The site on this DUF4939 domain-containing protein from Austropuccinia psidii posed a mixed chemical problem. Aromatic and aliphatic side chains lay among charged ones, on helices and on loops, so a binder had to cover greasy surface while accommodating the polar groups around it. The binder was a nanobody, numbered here sequentially along its chain. All structures and binding effects below were computed, and none was measured.

Target sequence: MKAPEFFDGTQPFKVRSFIQSCQLIFHNDTVNFSQDRKKVLYATSFLIGRAEKWMEPYLFNLTNQDPRYLLNYWTLFESQLFTLFGDPNEVR

Starting nanobody: QVQLVESGGGLVQPGGSLRLSCVASGFTSSAPAMNWFRQAPGKEREFVAGVTSDPDRTYYADSVKGRFTVSRDDAKNTVYLQMNSLKPEDTGVYYCKRLSLDLDALLWGQGTQVTVSS

At the start, the binder's CDR1 and CDR2 loops gathered around the target's Phe6 and Phe46 and its N-terminal segment, while CDR3 lay along the helix bearing the target's Lys38, Leu41 and Tyr42. Every change was made in the binder, and each variant was compared with the parent sequence, meaning the best design up to that point.

Ala33Val, Thr52Val, Asp54Asn and Leu106Phe left the predicted hold on the target about as it was. The binder's Val33 and Val52 kept their predecessors' contacts, including the target's Phe6 and Phe46. Asn54 traded a salt bridge with the target's Lys2 for hydrogen bonds to the backbone of Met1 and Ala3. In CDR3, Phe106 extended its reach from the target's Leu59 to Leu41, Thr44 and Ser45. Gains and losses may have cancelled, and the parent stayed.

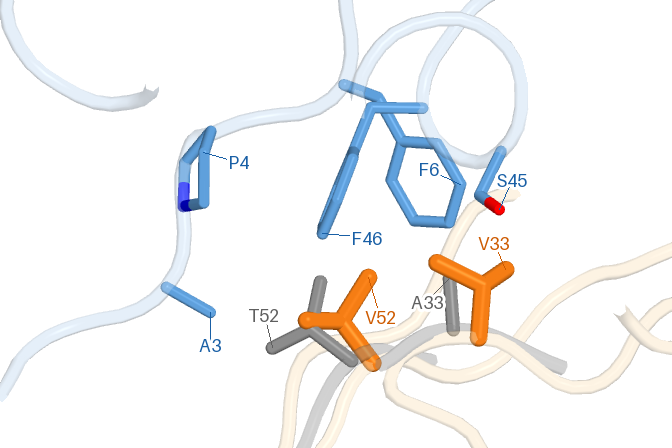
Thr52Val and Ala33Val beside the target's Phe6, Ser45 and Phe46, with old side chains gray, new ones orange and target residues blue. Dashes in these pictures mark polar contacts in a single prediction; only those that persist from model to model count as bonds in the text.

For Val51Gly, Thr52Ile, Arg57Tyr and Leu101Val, the computed effect was strongly unfavorable for binding. No reliable placement on the target emerged. In the parent, the binder's Arg57 had hydrogen-bonded to the backbone of the target's Ala3, and Leu101 had rested against the target's Asn32, Phe33 and Lys38. Both ends of the interface were altered at once, so no single change could be blamed.

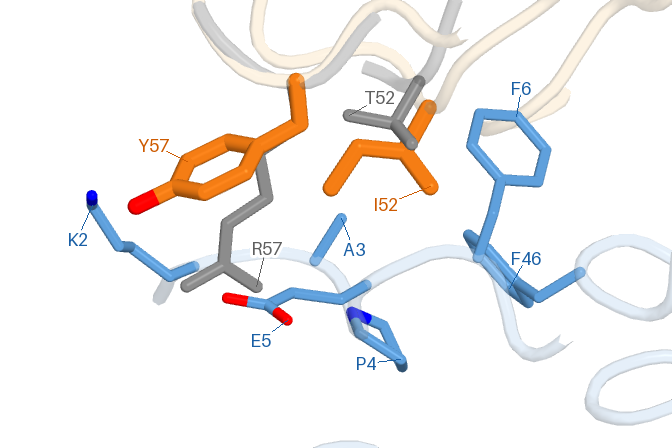
Arg57Tyr and Thr52Ile, overlaid on the parent's pose, near the target's Lys2, Ala3, Glu5, Phe6 and Phe46.

Carrying Gly50Asp, Asp54Pro, Tyr59Ile and Leu99Tyr, the nanobody was predicted to be a much weaker binder than the parent sequence. Its position was uncertain. Asp50 put a charge where glycine had grazed the target's Phe6, and Tyr99 added bulk where leucine had fitted against the target's Leu41 and Tyr42. Either could have been costly, as could the lost polar groups at binder positions 54 and 59.

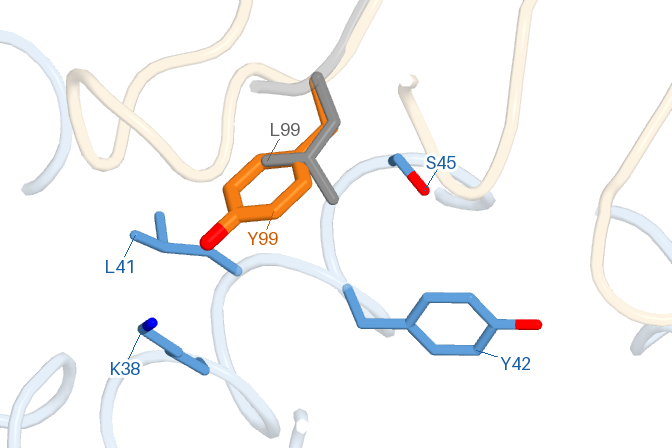
Leu99Tyr with the target's Lys38, Leu41, Tyr42 and Ser45.

Ala31Ser, Ala33Val and Ser100Asp yielded a binder expected to grip less firmly than the parent. Binder positions 31 and 100 made no lasting contact before or after, and Val33 kept the partners of alanine. The binder's Asp104 gained a salt bridge to the target's Arg37, but its Pro32 lost the target's Phe46 and its Tyr59 lost Ile48. Those nonpolar contacts may have been worth more than the added ion pair.

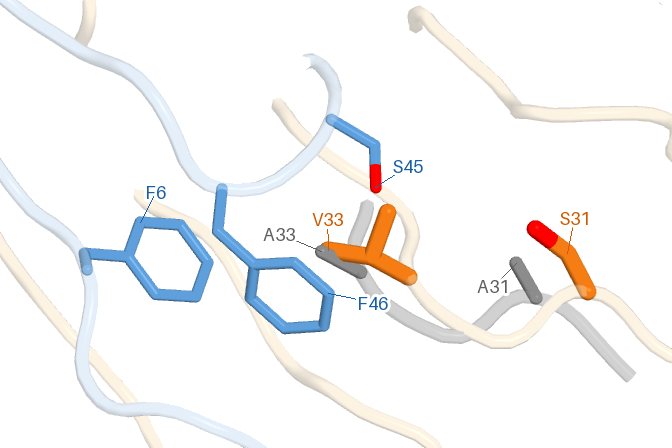
Ala33Val and Ala31Ser with the target's Phe6, Ser45 and Phe46.

Ala33Pro, Gly50Ser and Thr52Ile loosened the modelled hold. The binder's Pro33 and Ile52 retained the old contacts, and Ser50 now leaned on the target's Phe6. However, the binder's Pro32 came away from the target's Tyr42 and Phe46. A second consecutive proline may have reshaped CDR1, although the variant did not separate this from crowding around Phe6.

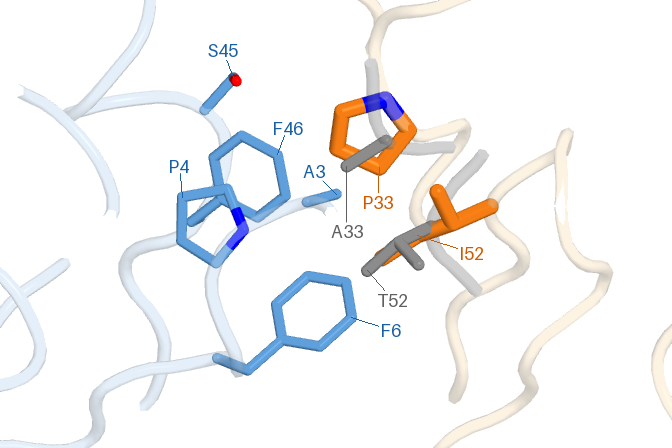
Ala33Pro and Thr52Ile with the target's Phe6, Ser45 and Phe46.

The predicted effect of Ala33Phe, Arg57Asp and Tyr59Ser was sharply unfavorable. No convincing complex formed in the model. Phe33 introduced a ring where a methyl group had sat between the target's Phe6 and Phe46, and Asp57 brought a negative charge near the target's Glu5. Ser59 gave up a ring that had covered the target's Phe6 and Ile48. Crowding, repulsion and lost packing were all plausible.

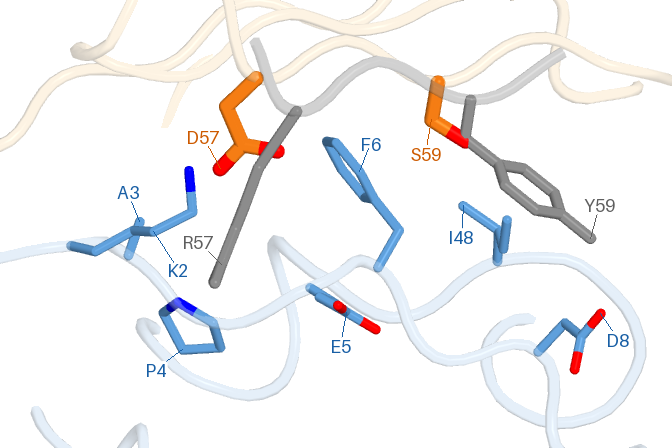
Arg57Asp and Tyr59Ser with the target's Glu5, Phe6, Asp8 and Ile48.

With Gly50Ile, Tyr59Gln, Leu99Pro and Asp104Asn, the variant was probably a far weaker binder, according to the calculation. It had no dependable pose. Gln59 and Pro99 replaced binder side chains that had covered the target's Phe6 and Leu41, respectively. Ile50 added bulk near Phe6, and Asn104 removed the charge that had paired with the target's Lys38. Their individual costs remained unknown.

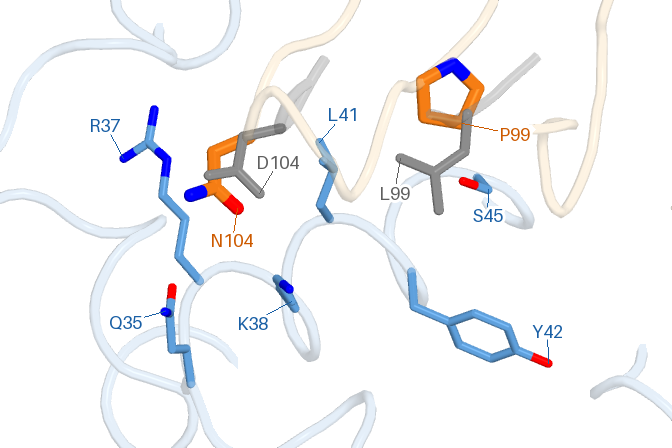
Asp104Asn and Leu99Pro with the target's Arg37, Lys38, Leu41 and Tyr42.

Asn35Asp, Gly50Ser, Asp104Gln and Ala105Ser gave a weaker predicted grip than the parent's. Again the binder could not be placed with confidence. Its Asn35 had touched the target's Phe6, so a carboxylate there may have been poorly accommodated. Gln104 gave up the ion pair with the target's Lys38, and Ser105 made a glancing contact with the target's Leu41 and Leu62 more polar.

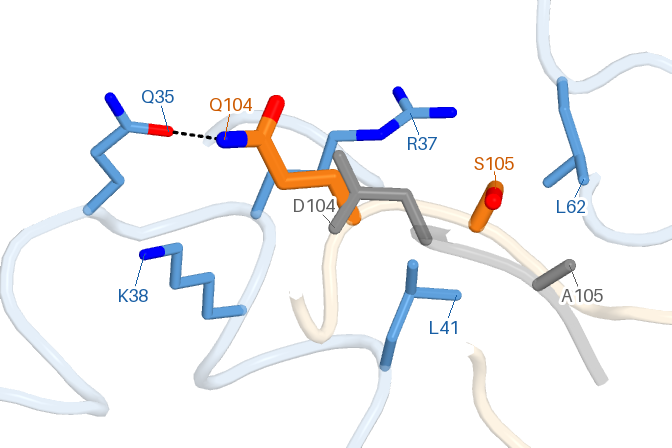
Asp104Gln and Ala105Ser with the target's Arg37, Lys38, Leu41 and Leu62.

Thr52Val and Asp104Gly left the computed hold essentially unchanged, and the parent was retained. Valine, close to threonine in shape, still met the target's Phe6 and Phe46. Gly104 only brushed the target's Arg37 and Leu41, which suggested that the salt bridge to Lys38 was dispensable.

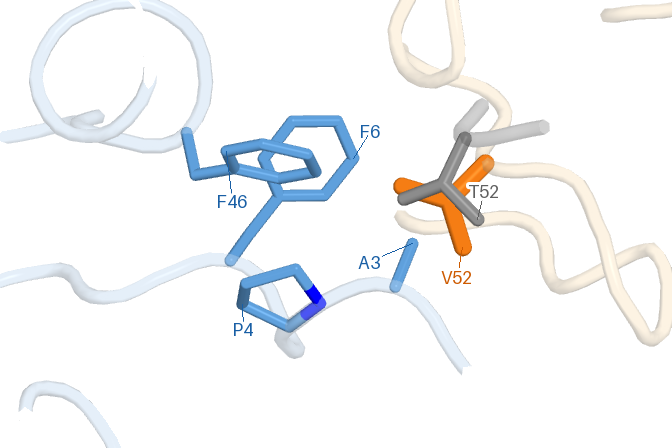
Thr52Val with the target's Ala3, Pro4, Phe6 and Phe46.

For Ala33Ser, Ser53Asn and Asp54Phe, the predicted effect was favorable for binding. The binder's Ser33 stayed against the target's Phe6 and Phe46 and hydrogen-bonded to the backbone of Ser45. Asn53, like serine, hardly reached the target's Ala3. Phe54 exchanged the salt bridge with the target's Lys2 for packing against Met1 and Lys2 and a main-chain hydrogen bond with Ala3, while the binder's Pro55 also settled onto Lys2. Because Asn54 had made that main-chain bond in a neutral variant, the added packing or the Ser33 bond seemed a likelier source of gain. All three changes entered the parent sequence.

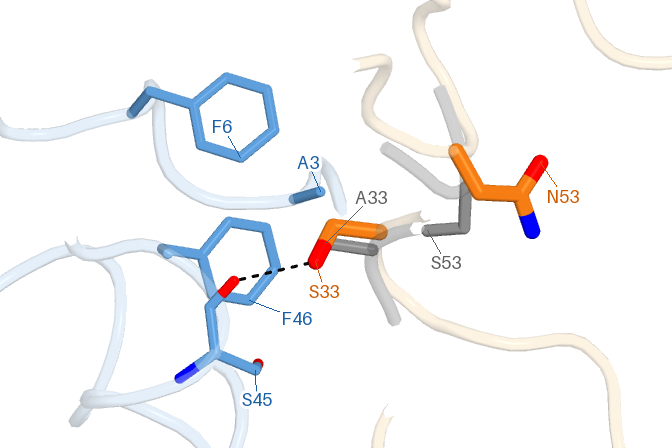
Ala33Ser and Ser53Asn with the target's Ala3, Phe6, Ser45 and Phe46.

Carrying Ser30Arg, Ser33Val, Tyr59Val and Asp104Gln, the nanobody was predicted to be a stronger binder than this new parent. Its Arg30 made no steady contact. Val33 gave up the serine hydrogen bond but nestled against the target's Phe6, Ser45 and Phe46, and the smaller Val59 still covered Phe6 and Ile48. Gln104 replaced the salt bridge with a hydrogen bond to the target's Gln35 and packing along Arg37 and Lys38. Val33 and Gln104 had each appeared in a weaker variant, so their value probably depended on context. All four changes were carried forward.

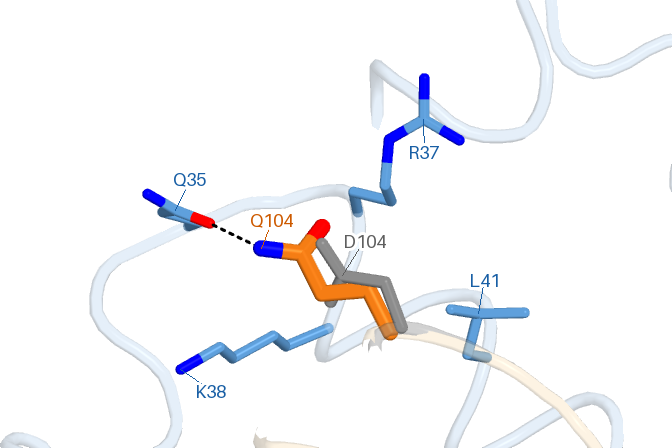
Asp104Gln with the target's Gln35, Arg37, Lys38 and Leu41.

Arg30Ser, Thr52Val and Val59Tyr yielded a binder modelled to grip far less firmly. The restored Tyr59 lay on the target's Glu5 and Phe6 but missed Ile48, and the binder's Pro32 lost the target's Phe46, though new hydrogen bonds appeared elsewhere. Val52 kept its contacts and had been tolerated twice, which pointed tentatively to the reversions at positions 30 and 59. The contacts did not explain the size of the drop.

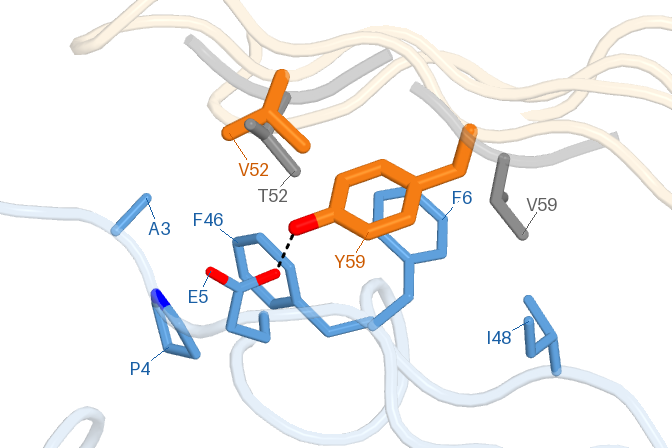
Thr52Val and Val59Tyr with the target's Glu5, Phe6, Phe46 and Ile48.

Val33Gln and Phe54Trp left the predicted hold looser than the parent's. Gln33 touched the same residues as valine but placed a polar amide by the target's Phe6 and Phe46. Trp54 still lay on the target's Met1 and Lys2 but lost the main-chain bond to Ala3. Either larger side chain may have fitted poorly.

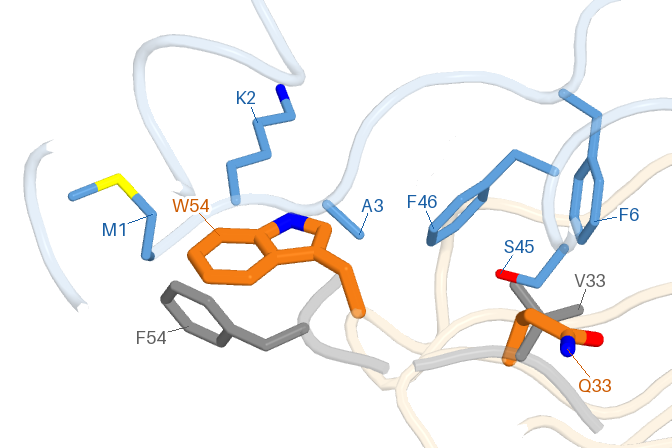
Val33Gln and Phe54Trp with the target's Met1, Lys2, Ala3, Phe6 and Phe46.

The computed effect of Val33Tyr and Gln104Phe was heavily unfavorable, and no trustworthy pose was found. As with phenylalanine earlier, a ring at binder position 33 may have been too large for the space by the target's Phe6 and Phe46. Phe104 also lacked the amide that had bonded to the target's Gln35.

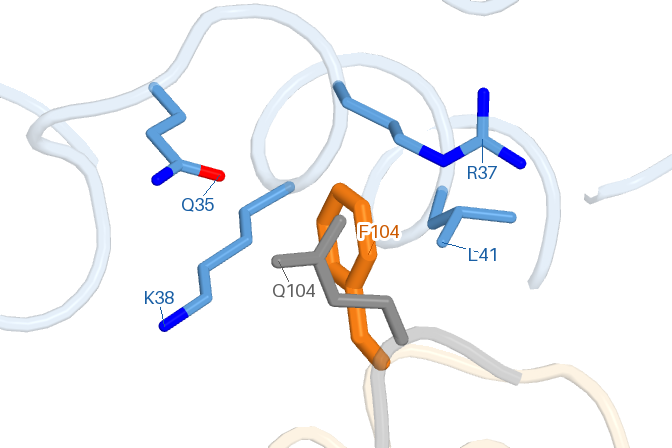
Gln104Phe with the target's Gln35, Arg37, Lys38 and Leu41.

With Pro32Val and Thr52Arg, the variant was expected to bind much more weakly than the parent. Its placement was unresolved. Val32 removed the proline that had rested on the target's Tyr42 and Phe46, and Arg52 put a long, charged side chain where threonine had met Phe6 and Phe46. Either might have disrupted this aromatic patch.

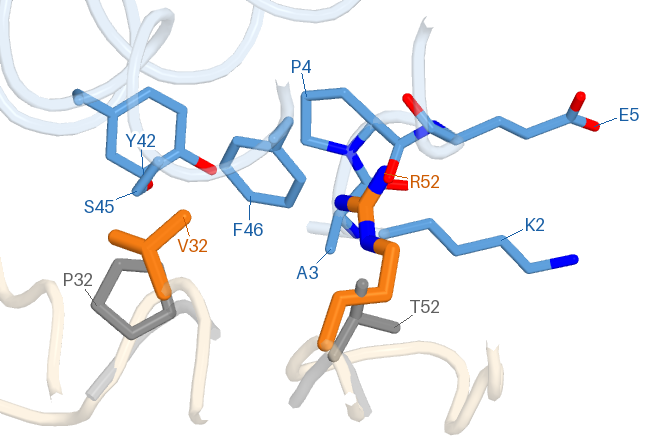
Thr52Arg and Pro32Val, overlaid on the parent's pose, near the target's Glu5, Tyr42, Ser45 and Phe46.

Asn53Ser and Leu106Phe produced a firmer predicted grip. The restored Ser53 remained marginal to the target's Ala3, whereas Phe106 spread from the target's Leu59 onto Thr44 and Ser45. The binder's Gln104 gained a hydrogen bond to the target's Arg37, although its Phe47 and Leu99 lost the target's Ile48 and Tyr42, respectively. The broader ring was the likelier contributor, though it was never tested alone and had earlier been part of a neutral variant. Both changes were kept.

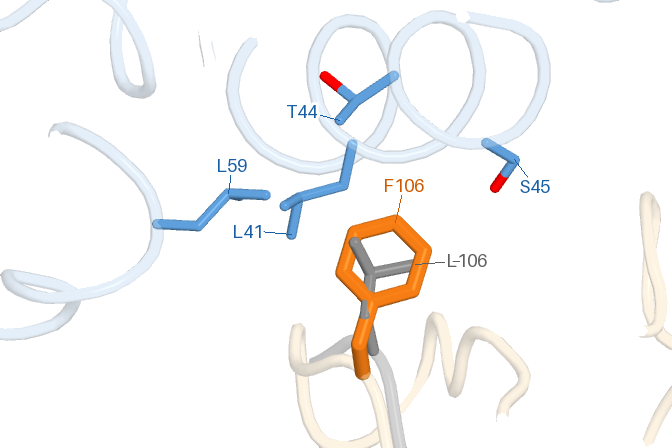
Leu106Phe with the target's Leu41, Thr44, Ser45 and Leu59.

Val33Glu and Arg57Tyr left the modelled hold much looser than that of the parent sequence. Glu33 kept valine's neighbors but set a carboxylate against the target's Phe6 and Phe46. The binder's Arg57 had by then formed a salt bridge with the target's Glu5 alongside its bond to the Ala3 backbone, and tyrosine offered only packing on Pro4 and Glu5. Burying a charge and losing these polar links could both have contributed.

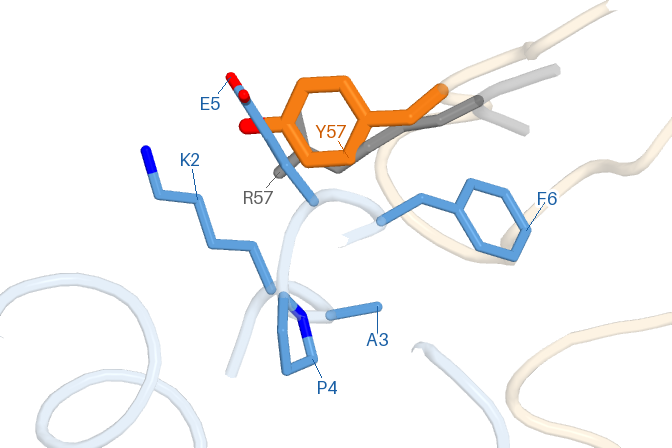
Arg57Tyr with the target's Ala3, Pro4 and Glu5.

The best design overall was the variant that introduced Asn53Ser and Leu106Phe. It differed from the start by Ser30Arg, Ala33Val, Asp54Phe, Tyr59Val, Asp104Gln and Leu106Phe, and was predicted to bind far better, through a confidently modelled interface.

Final nanobody: QVQLVESGGGLVQPGGSLRLSCVASGFTSRAPVMNWFRQAPGKEREFVAGVTSFPDRTVYADSVKGRFTVSRDDAKNTVYLQMNSLKPEDTGVYYCKRLSLDLQAFLWGQGTQVTVSS

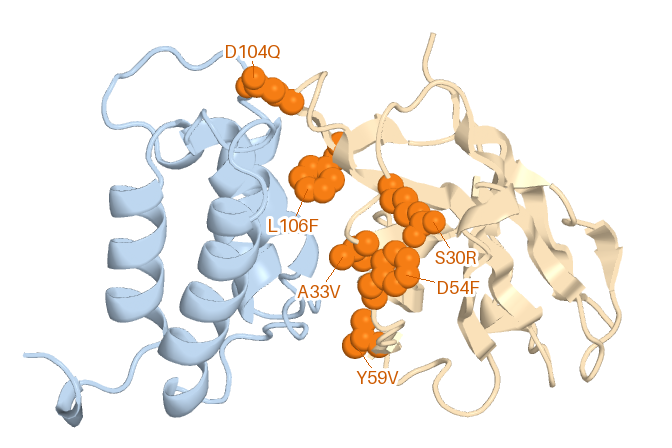
The final complex, with the target pale blue, the binder pale orange and side chains that differ from the start as orange spheres.

The predictions favored compact, uncharged side chains around the target's Phe6, Phe46 and Ile48, supplied by the binder's Pro32, Val33, Thr52 and Val59. Along the target's N-terminus, they favored Phe54 with its main-chain bond to Ala3, Pro55 against Lys2, and Arg57 pairing with Glu5. In CDR3, they favored leucines at 99 and 101 against the target's Leu41 and Phe33, a glutamine at 104 bonding to the target's Gln35 and Arg37, and an aromatic ring at 106 over the target's Thr44, Ser45 and Leu59. The starting salt bridges to the target's Lys2 and Lys38 were not needed.

The choices to avoid were rings, long polar side chains or charge at binder position 33, charge at 52, and replacement of Gly50, Arg57 or Leu99. Each appeared only in variants predicted to be weaker, but always alongside other changes, so these cautions remained inferences.